# Refining a minibinder against RimM

The target is ribosome maturation factor RimM from Helcococcus.

Target sequence: MQIMNKIKVGKIINTHGIKGELKISKTGVESFDRDIPYYIGNDNIEYSIEKVRKRKDNVMITLKGFNNINKVLKFKDKDIFINEGDMIGLDDDEYYINELIDMEVYNQDNHKIGVIKDVLKYDVNDIYIVKSKDHEIMIPAVKEFILSVDLDNRKIVVKLIEGM

Starting binder sequence: RFLVTEDALIRWITAALGDRLSDESRQQLEAFLRDPDRREVVIPIPGGSLRIKRDDGLFELTLIRDARRQ

Predicted starting complex, target first:
Amino acid sequence: MQIMNKIKVGKIINTHGIKGELKISKTGVESFDRDIPYYIGNDNIEYSIEKVRKRKDNVMITLKGFNNINKVLKFKDKDIFINEGDMIGLDDDEYYINELIDMEVYNQDNHKIGVIKDVLKYDVNDIYIVKSKDHEIMIPAVKEFILSVDLDNRKIVVKLIEGM
Amino acid sequence: RFLVTEDALIRWITAALGDRLSDESRQQLEAFLRDPDRREVVIPIPGGSLRIKRDDGLFELTLIRDARRQ
């Protein structure tokens, strides 16, 4: 039974200072400024980010309730994750859209049909633009067409209808 | 370019827009489909327009977004 997959969004590479700031080496485009649960390592504890500072190659964060170095040393070298639902269910989330670019798209028979070239935002639904060799396919981001999104393996499985 | 058959076009619009396609836009789509001499229609949809163009037995779909979605 799959309750929910977690998506790696970075690695905590060090602590910074005495106030519990963590240096994150990013994996992808997560901004770390969202009010969503984050997960660290193998535990199932939900962490909330209090403050984020952006740098060229990394981000500095603090966690709510973890305001000194002694509380956060245990996080060094741990991966940081979000729920898969926080990637798929956020139609207006620029982070989610940027993460999708270049993911491989397969049909139900596990044949590669292309890669995500772009995502067009609309009020009702987003539209995935899938680039194949000679053409594009526009796929509405709804459960009828989108069967799964696997950010770890960078793979999307879709159900196309005949004539597309 | 996104090219589809007529059946796929109808199913795509139903799945993507469902009951959020206005009766007026639906009537425009139906009128376009029934008239093979019309080469193109642009129908309003939430957030923009959908352009549908006949192309040698297929239909080319293009999404046209409103400027800044105002």

All structures and binding outcomes described here were predicted by computation rather than measured.

## Round 1: Ala8Pro + Arg65Leu

The Ala8Pro + Arg65Leu changes to the binder were predicted to compromise affinity severely. Ala8, in helix 1, had rested against the target's Ile161 and Gly163, and Arg65, in strand 4, against its Tyr122. The variant could not be placed reliably on the target. Proline lacks the amide hydrogen that helical bonding needs, making it a plausible culprit, but neither change was tested alone. The starting design remained the parent sequence.

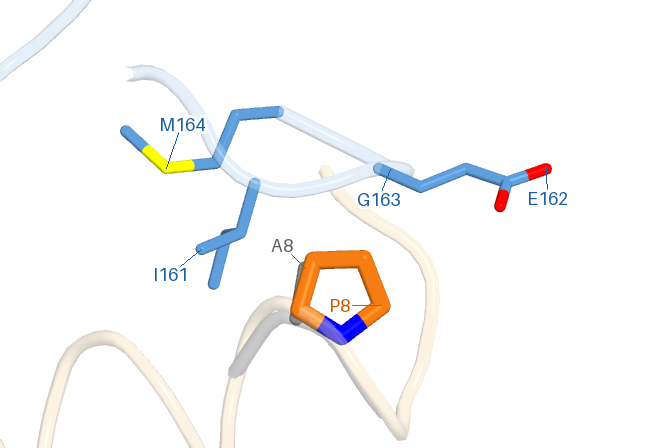
Ala8Pro, with the variant laid onto the earlier pose, shows the old side chain in gray, the new one in orange and target Ile161, Glu162, Gly163 and Met164 in blue. In every panel, a dashed line is a polar contact in that particular model; only those that persist from model to model count as bonds in the text.

## Round 2: Arg11Ala + Arg20Ala + Leu29Phe + Arg39Pro

Together, Arg11Ala + Arg20Ala + Leu29Phe + Arg39Pro left predicted affinity about as it was. In helix 1, Ala11 only grazed target Ile161, where arginine had made fuller contact, while Ala20 still met target Val124. Positions 29 (helix 2) and 39 (a loop) stayed off the interface. Binder Leu61 gained contact with target Met138, but binder Arg1 lost its backbone hydrogen bond to target Glu136. Gains and losses may have cancelled, and the changes were not kept.

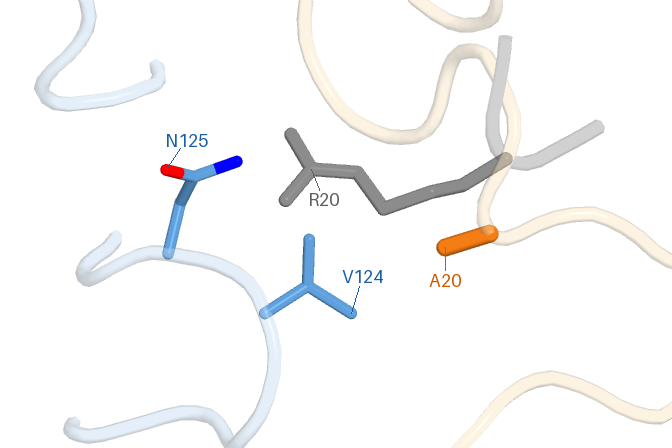
Arg20Ala is shown beside target Val124 and Asn125.

## Round 3: Leu17Phe

The complex bearing Leu17Phe was predicted to be tighter than that of the parent sequence. Leu17, in helix 1, had made no lasting contact with the target, and phenylalanine only brushed the target's Val124. The larger ring may have filled space at the edge of the interface, though so light a contact hardly explains the gain. Leu17Phe was carried forward.

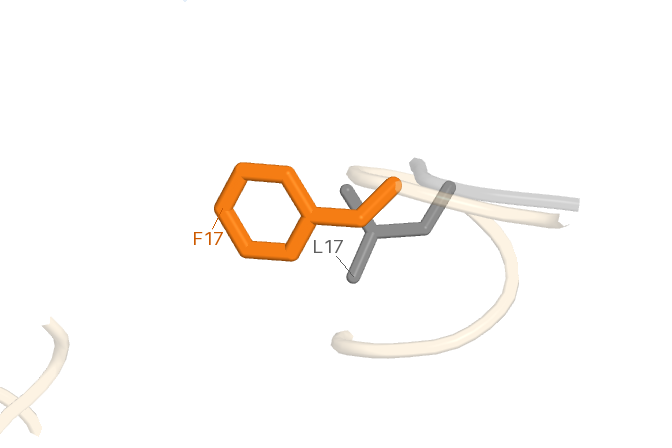
Leu17Phe is shown with no target residue near enough to draw.

## Round 4: Arg11Ile

The Arg11Ile form of the binder was predicted to grip the target about as tightly as the parent sequence. In the parent's model, this helix 1 arginine formed a salt bridge with target Glu144 and leaned on target Ile161. Isoleucine kept only the nonpolar contact, suggesting that the charge pair added little, as is common for salt bridges exposed to water. The change was not adopted.

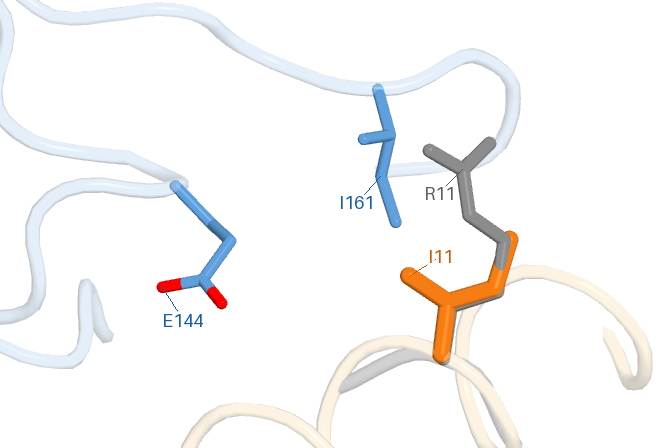
Arg11Ile is shown with target Glu144 and Ile161.

## Round 5: Arg1Tyr

The Arg1Tyr variant looked, in the prediction, like a worse binder than the parent sequence. At the binder's N-terminal loop, both residues made the same backbone hydrogen bond with target Glu136, so the contacts did not explain the decline. Arg1 stayed.

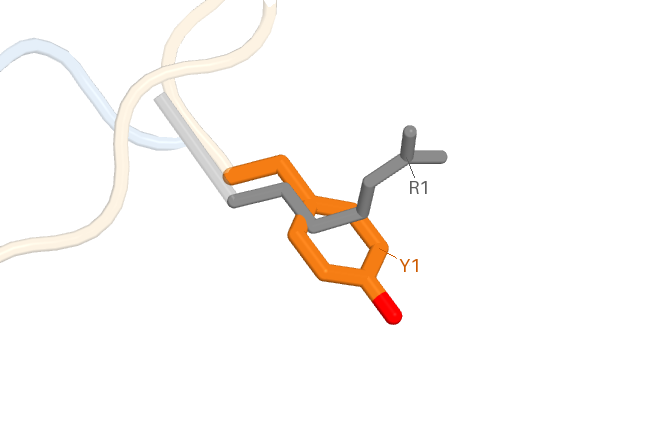
Arg1Tyr is shown with no target residue within drawing range.

## Round 6: Phe2Val + Phe17Tyr + Leu63Phe + Arg69Glu

Consider Phe2Val + Phe17Tyr + Leu63Phe + Arg69Glu. This set hurt predicted binding badly and gave no dependable binding arrangement. Phe2, in strand 1, had nestled against target Ile137, Met138 and Met164, and Leu63, in strand 4, against target Leu120, Tyr122, Ile127 and Met138. Shrinking one and enlarging the other may have spoiled a close hydrophobic fit. Arg69Glu also reversed a loop charge that had paired with target Asp123, while Phe17Tyr added a hydroxyl. No single cause could be isolated, and all were discarded.

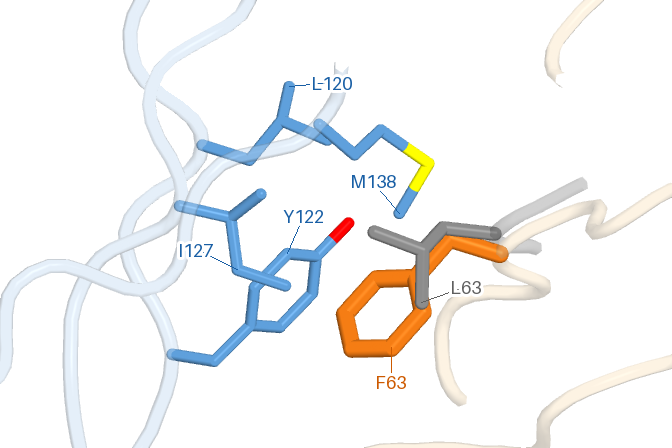
Leu63Phe is shown among target Leu120, Tyr122, Ile127 and Met138.

## Round 7: Val4His

The Val4His change sharply compromised predicted affinity. Like valine, this strand 1 histidine lay against target Met164, and it added a hydrogen bond to the backbone of target Gly163. However, binder Thr5 lost its backbone bond and packing with Gly163, and binder Arg1 lost its bond to target Glu136. The bulkier, more polar ring probably disturbed the neighboring backbone pairing, so a new hydrogen bond was no guarantee of improvement. Val4 was retained.

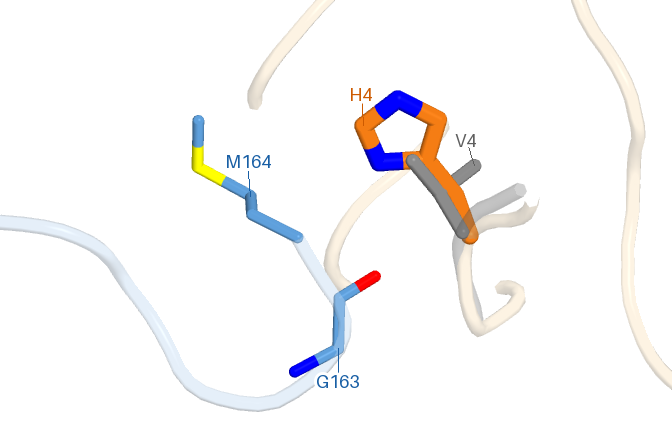
Val4His is shown with target Gly163 and Met164, the old binder laid onto the new pose.

## Round 8: Arg11Ala

On its own, Arg11Ala left computed affinity essentially unchanged. Alanine gave up the salt bridge to target Glu144 and most of the contact with target Ile161. Read alongside round 4, this suggested that neither charge nor bulk mattered much at position 11, even though it faced the target. The parent sequence stood.

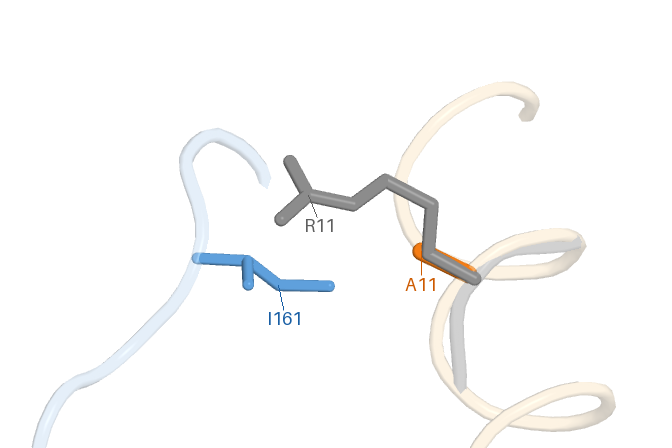
Arg11Ala is shown with target Ile161, the old binder superimposed on the new pose.

## Round 9: Thr5Ser + Arg20Ala + Ile64Arg + Arg65Gln

With Thr5Ser + Arg20Ala + Ile64Arg + Arg65Gln, the modelled complex was likely tighter than with the parent sequence. In strand 4, Arg65 had only skimmed target Leu120, Lys121 and Tyr122, whereas glutamine hydrogen-bonded to the Lys121 backbone and settled against Tyr122. Loop residue Ser5 preserved the backbone bond to target Gly163, Ala20 touched target Val124 more lightly, and position 64 still just reached Tyr122. An amide suits an exposed strand backbone, so Gln65 offered a plausible explanation, though it was not tested alone. All four changes entered the parent sequence.

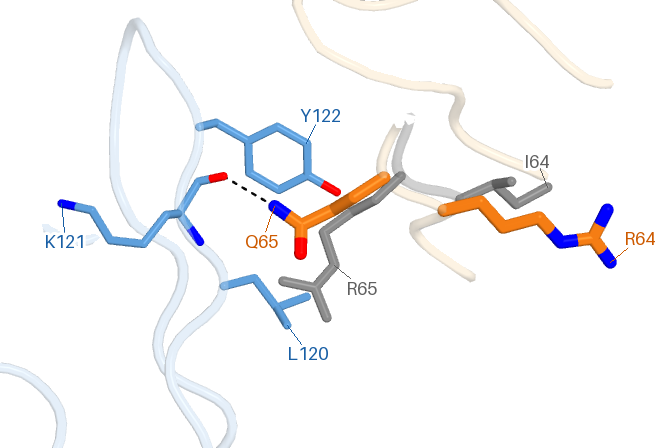
Arg65Gln and Ile64Arg are shown beside target Leu120, Lys121 and Tyr122.

## Round 10: Glu30Asp

The Glu30Asp form was expected to hold the target about as tightly as the parent sequence. This helix 2 position had no persistent target contact before or after, and the change merely shortened an acidic side chain. It was not kept.

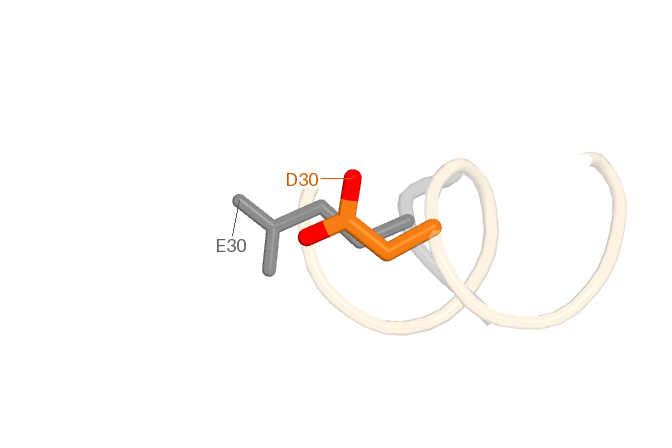
Glu30Asp is shown with no target residue close enough to appear.

## Round 11: Phe2Ile + Arg64Val

The Phe2Ile + Arg64Val variant was predicted to be a far worse binder than the parent sequence. Ile2 kept target Ile137 and Met164 but traded Met138 for His135, and Val64 lost a faint contact with target Tyr122. The backbone bonds from binder Arg1 and Ser5 disappeared, as did binder Ala8's contact with target Gly163. New contacts from binder Val4 to Gly163 and binder Phe17 to Tyr122 evidently did not compensate. Losing the ring at position 2 may have unseated that end of the interface. Both changes were dropped.

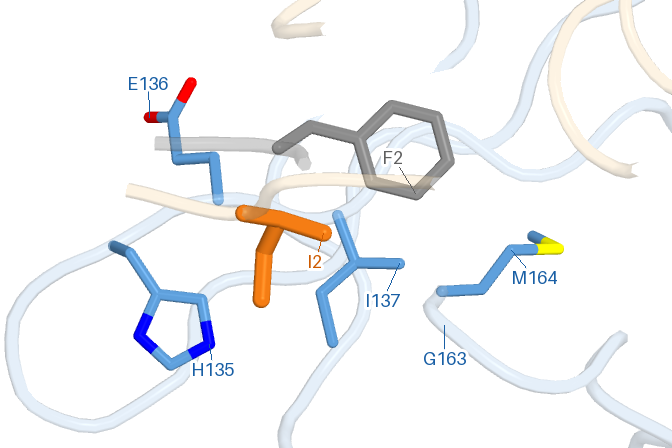
Phe2Ile is shown with target His135, Glu136, Ile137, Gly163 and Met164, the old binder laid onto the new pose.

## Round 12: Arg1Glu + Leu61Ser

Take Arg1Glu + Leu61Ser. The pair greatly harmed predicted binding, and no trustworthy placement emerged. Arg1 had bonded through its backbone to target Glu136, and Leu61, in strand 4, had lightly touched target Met138. Glutamate might have been repelled by Glu136, or serine might have weakened the binder's hydrophobic packing. Neither change was kept.

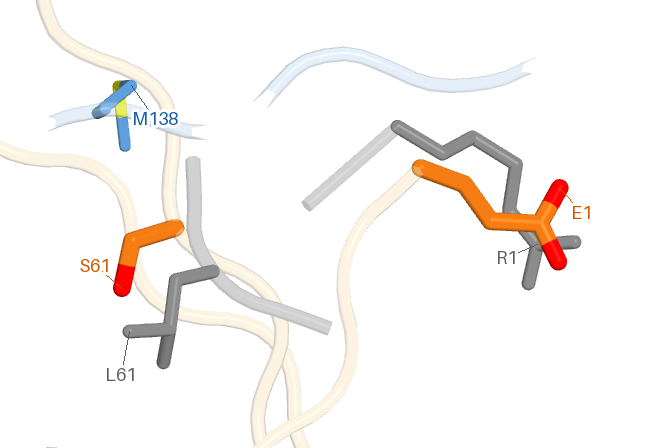
Arg1Glu and Leu61Ser are shown with target Met138.

## Round 13: Ile52Pro + Arg69His

The Ile52Pro + Arg69His changes boosted predicted affinity. Neither position 52, in strand 3, nor position 69, in a loop, held a steady target contact in the parent sequence or the variant. The differences appeared elsewhere: binder Phe17 now lay against target Tyr122 and Ile127, and binder Leu61 against target Met138. A small adjustment of the fold may have seated these hydrophobic side chains better, though which change was responsible remained unknown. Both were carried forward.

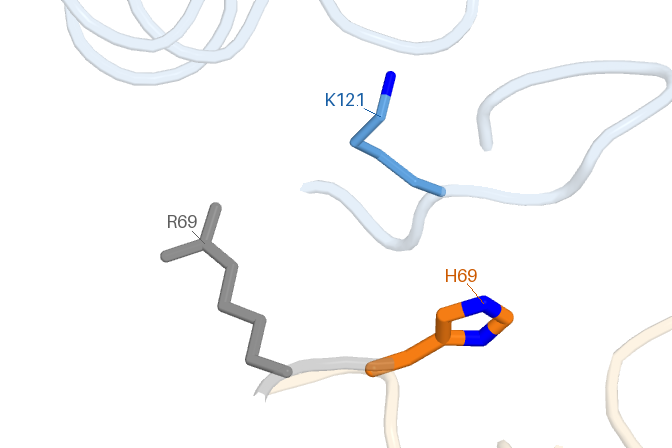
Arg69His is shown with target Lys121, the old binder overlaid on the new pose.

## Round 14: Phe17Leu

The reversion Phe17Leu weakened predicted affinity. Phenylalanine had engaged target Tyr122 and Ile127, whereas leucine only grazed target Val124, and binder Gln65 also lost contact with target Leu120. This single change agreed with round 3 and suggested that the aromatic ring reached a hydrophobic surface that leucine could not. Phe17 stayed.

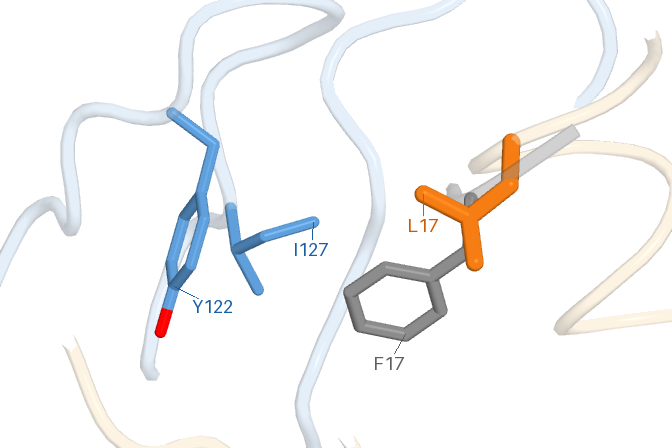
Phe17Leu is shown beside target Tyr122 and Ile127.

## Round 15: Phe2Val + Ala20Met

The complex bearing Phe2Val + Ala20Met was predicted to be much looser than that of the parent sequence. Val2 lost target Ile137, Met138 and Met164 and met only His135, while binder Ser5 and Ala8 lost their hold on target Gly163. Met20 kept target Val124 and added Asp123. That extra surface contact apparently could not offset the vacated hydrophobic patch, and the pair was rejected.

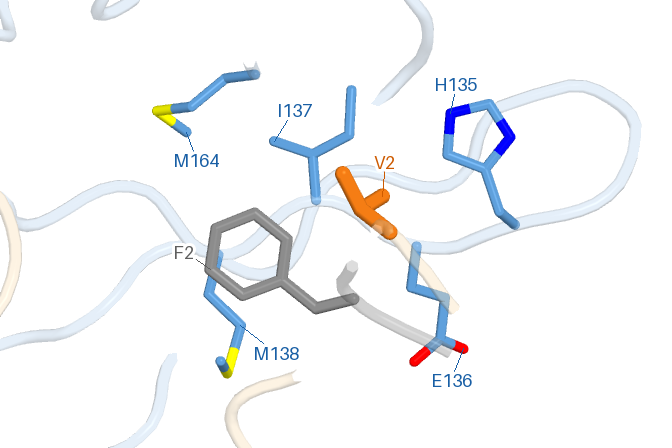
Phe2Val is shown with target His135, Glu136, Ile137, Met138 and Met164.

## Round 16: Phe2Ile + Ala16Lys

The Phe2Ile + Ala16Lys form was computed to grip the target less tightly, and it sat in a different pose. Ile2 left the patch around target Met138 for target Ser31, Arg34 and Met87. Ala16, in helix 1, had touched target Pro140 and bonded through its backbone to target Asn125, but lysine instead formed a salt bridge with target Glu84. A long, charged side chain may not have fitted the original site, particularly with Phe2 gone. The parent sequence was retained.

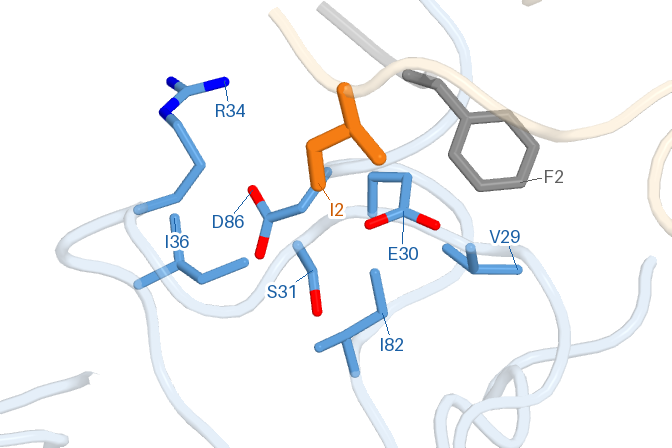
Phe2Ile is shown near target residues including Ser31, Arg34 and Ile82, the old binder laid onto the new pose.

## Round 17: Phe2Met + Ala15Gln + Ala20Thr + Leu63Ile

The Phe2Met + Ala15Gln + Ala20Thr + Leu63Ile variant looked like a much poorer binder than the parent sequence when modelled. Met2 held target Ile137 and Met138 but missed Met164. Ile63 kept target Met138 while exchanging Leu120 and Ile127 for Tyr122, and binder Phe17 also lost Ile127. In helix 1, Gln15 touched target Glu144 as well as Phe145, and Thr20 stayed on target Val124. Thinner coverage of Ile127 and Met164 may have caused the loss. None of the changes was kept.

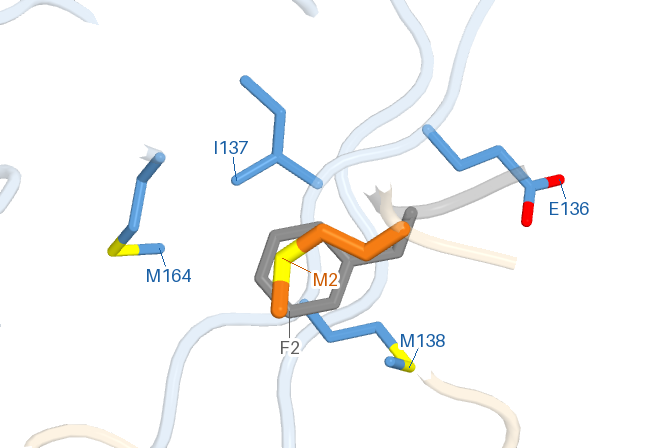
Phe2Met is shown with target Glu136, Ile137, Met138 and Met164.

## Round 18: Phe2Met + Trp12Tyr + Ala15Tyr + Leu63Val

Consider Phe2Met + Trp12Tyr + Ala15Tyr + Leu63Val. These changes hurt predicted binding severely. Met2 retained phenylalanine's partners. In helix 1, Tyr12 preserved tryptophan's hydrogen bond to the target's Met138 backbone but swapped target Ile127 for Phe145, and Tyr15 added target Glu144 and Ile161. Val63 traded target Leu120 for Tyr122, binder Phe17 lost Tyr122, and binder Pro46 gained target Val124. With so much contact preserved, the size of the loss was hard to explain, although smaller side chains at positions 2, 12 and 63 may have fitted less snugly. The set was discarded.

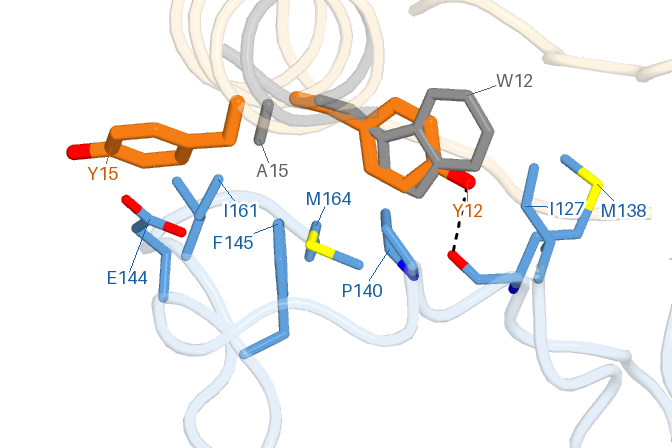
Trp12Tyr and Ala15Tyr are shown with target Ile127, Met138, Pro140, Glu144, Phe145, Ile161 and Met164.

## The resulting design

The best design came from round 13 and differed from the start by Thr5Ser + Leu17Phe + Arg20Ala + Ile52Pro + Ile64Arg + Arg65Gln + Arg69His. It was predicted to bind far better than the starting design, and its interface was modelled with confidence.

Final binder sequence: RFLVSEDALIRWITAAFGDALSDESRQQLEAFLRDPDRREVVIPIPGGSLRPKRDDGLFELTLRQDARHQ

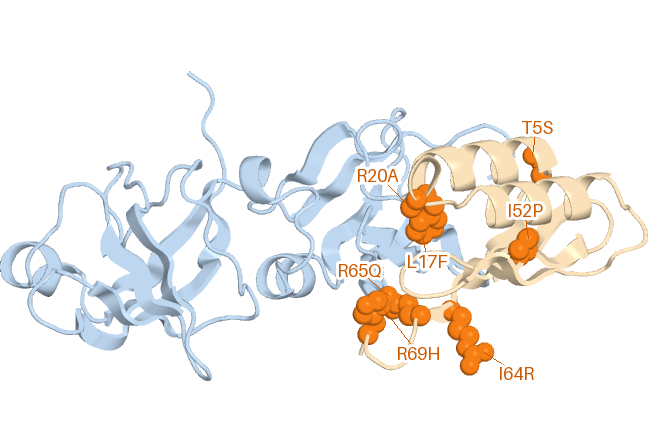
The whole final complex shows the target in pale blue and the binder in pale orange, with side chains that differ from the start as orange spheres.

## What this target wants from a binder

The predictions favored close hydrophobic coverage of the target's Tyr122, Ile127, Ile137, Met138, Pro140 and Met164, supplied by aromatic rings at binder positions 2, 12 and 17 and leucines at 61 and 63. Phe17 had the cleanest support, beating leucine in both directions. Every variant that replaced Phe2, Trp12, Leu61 or Leu63 fared worse, although always alongside other changes.

Around this core, the favored designs hydrogen-bonded to the target's backbone: binder Arg1 to Glu136, Ser5 to Gly163, Trp12 to Met138 and Gln65 to Lys121. They also kept compact, nonpolar side chains at binder Val4, Ala8, Ala15 and Ala16. Binder position 11 accepted isoleucine or alanine without its salt bridge, and position 30 accepted either acid.

The predictions argued directly against tyrosine at binder position 1, histidine at 4 and leucine at 17. Combined changes suggested also avoiding proline at 8, lysine at 16 and, most consistently, a smaller, nonaromatic side chain in place of Phe2.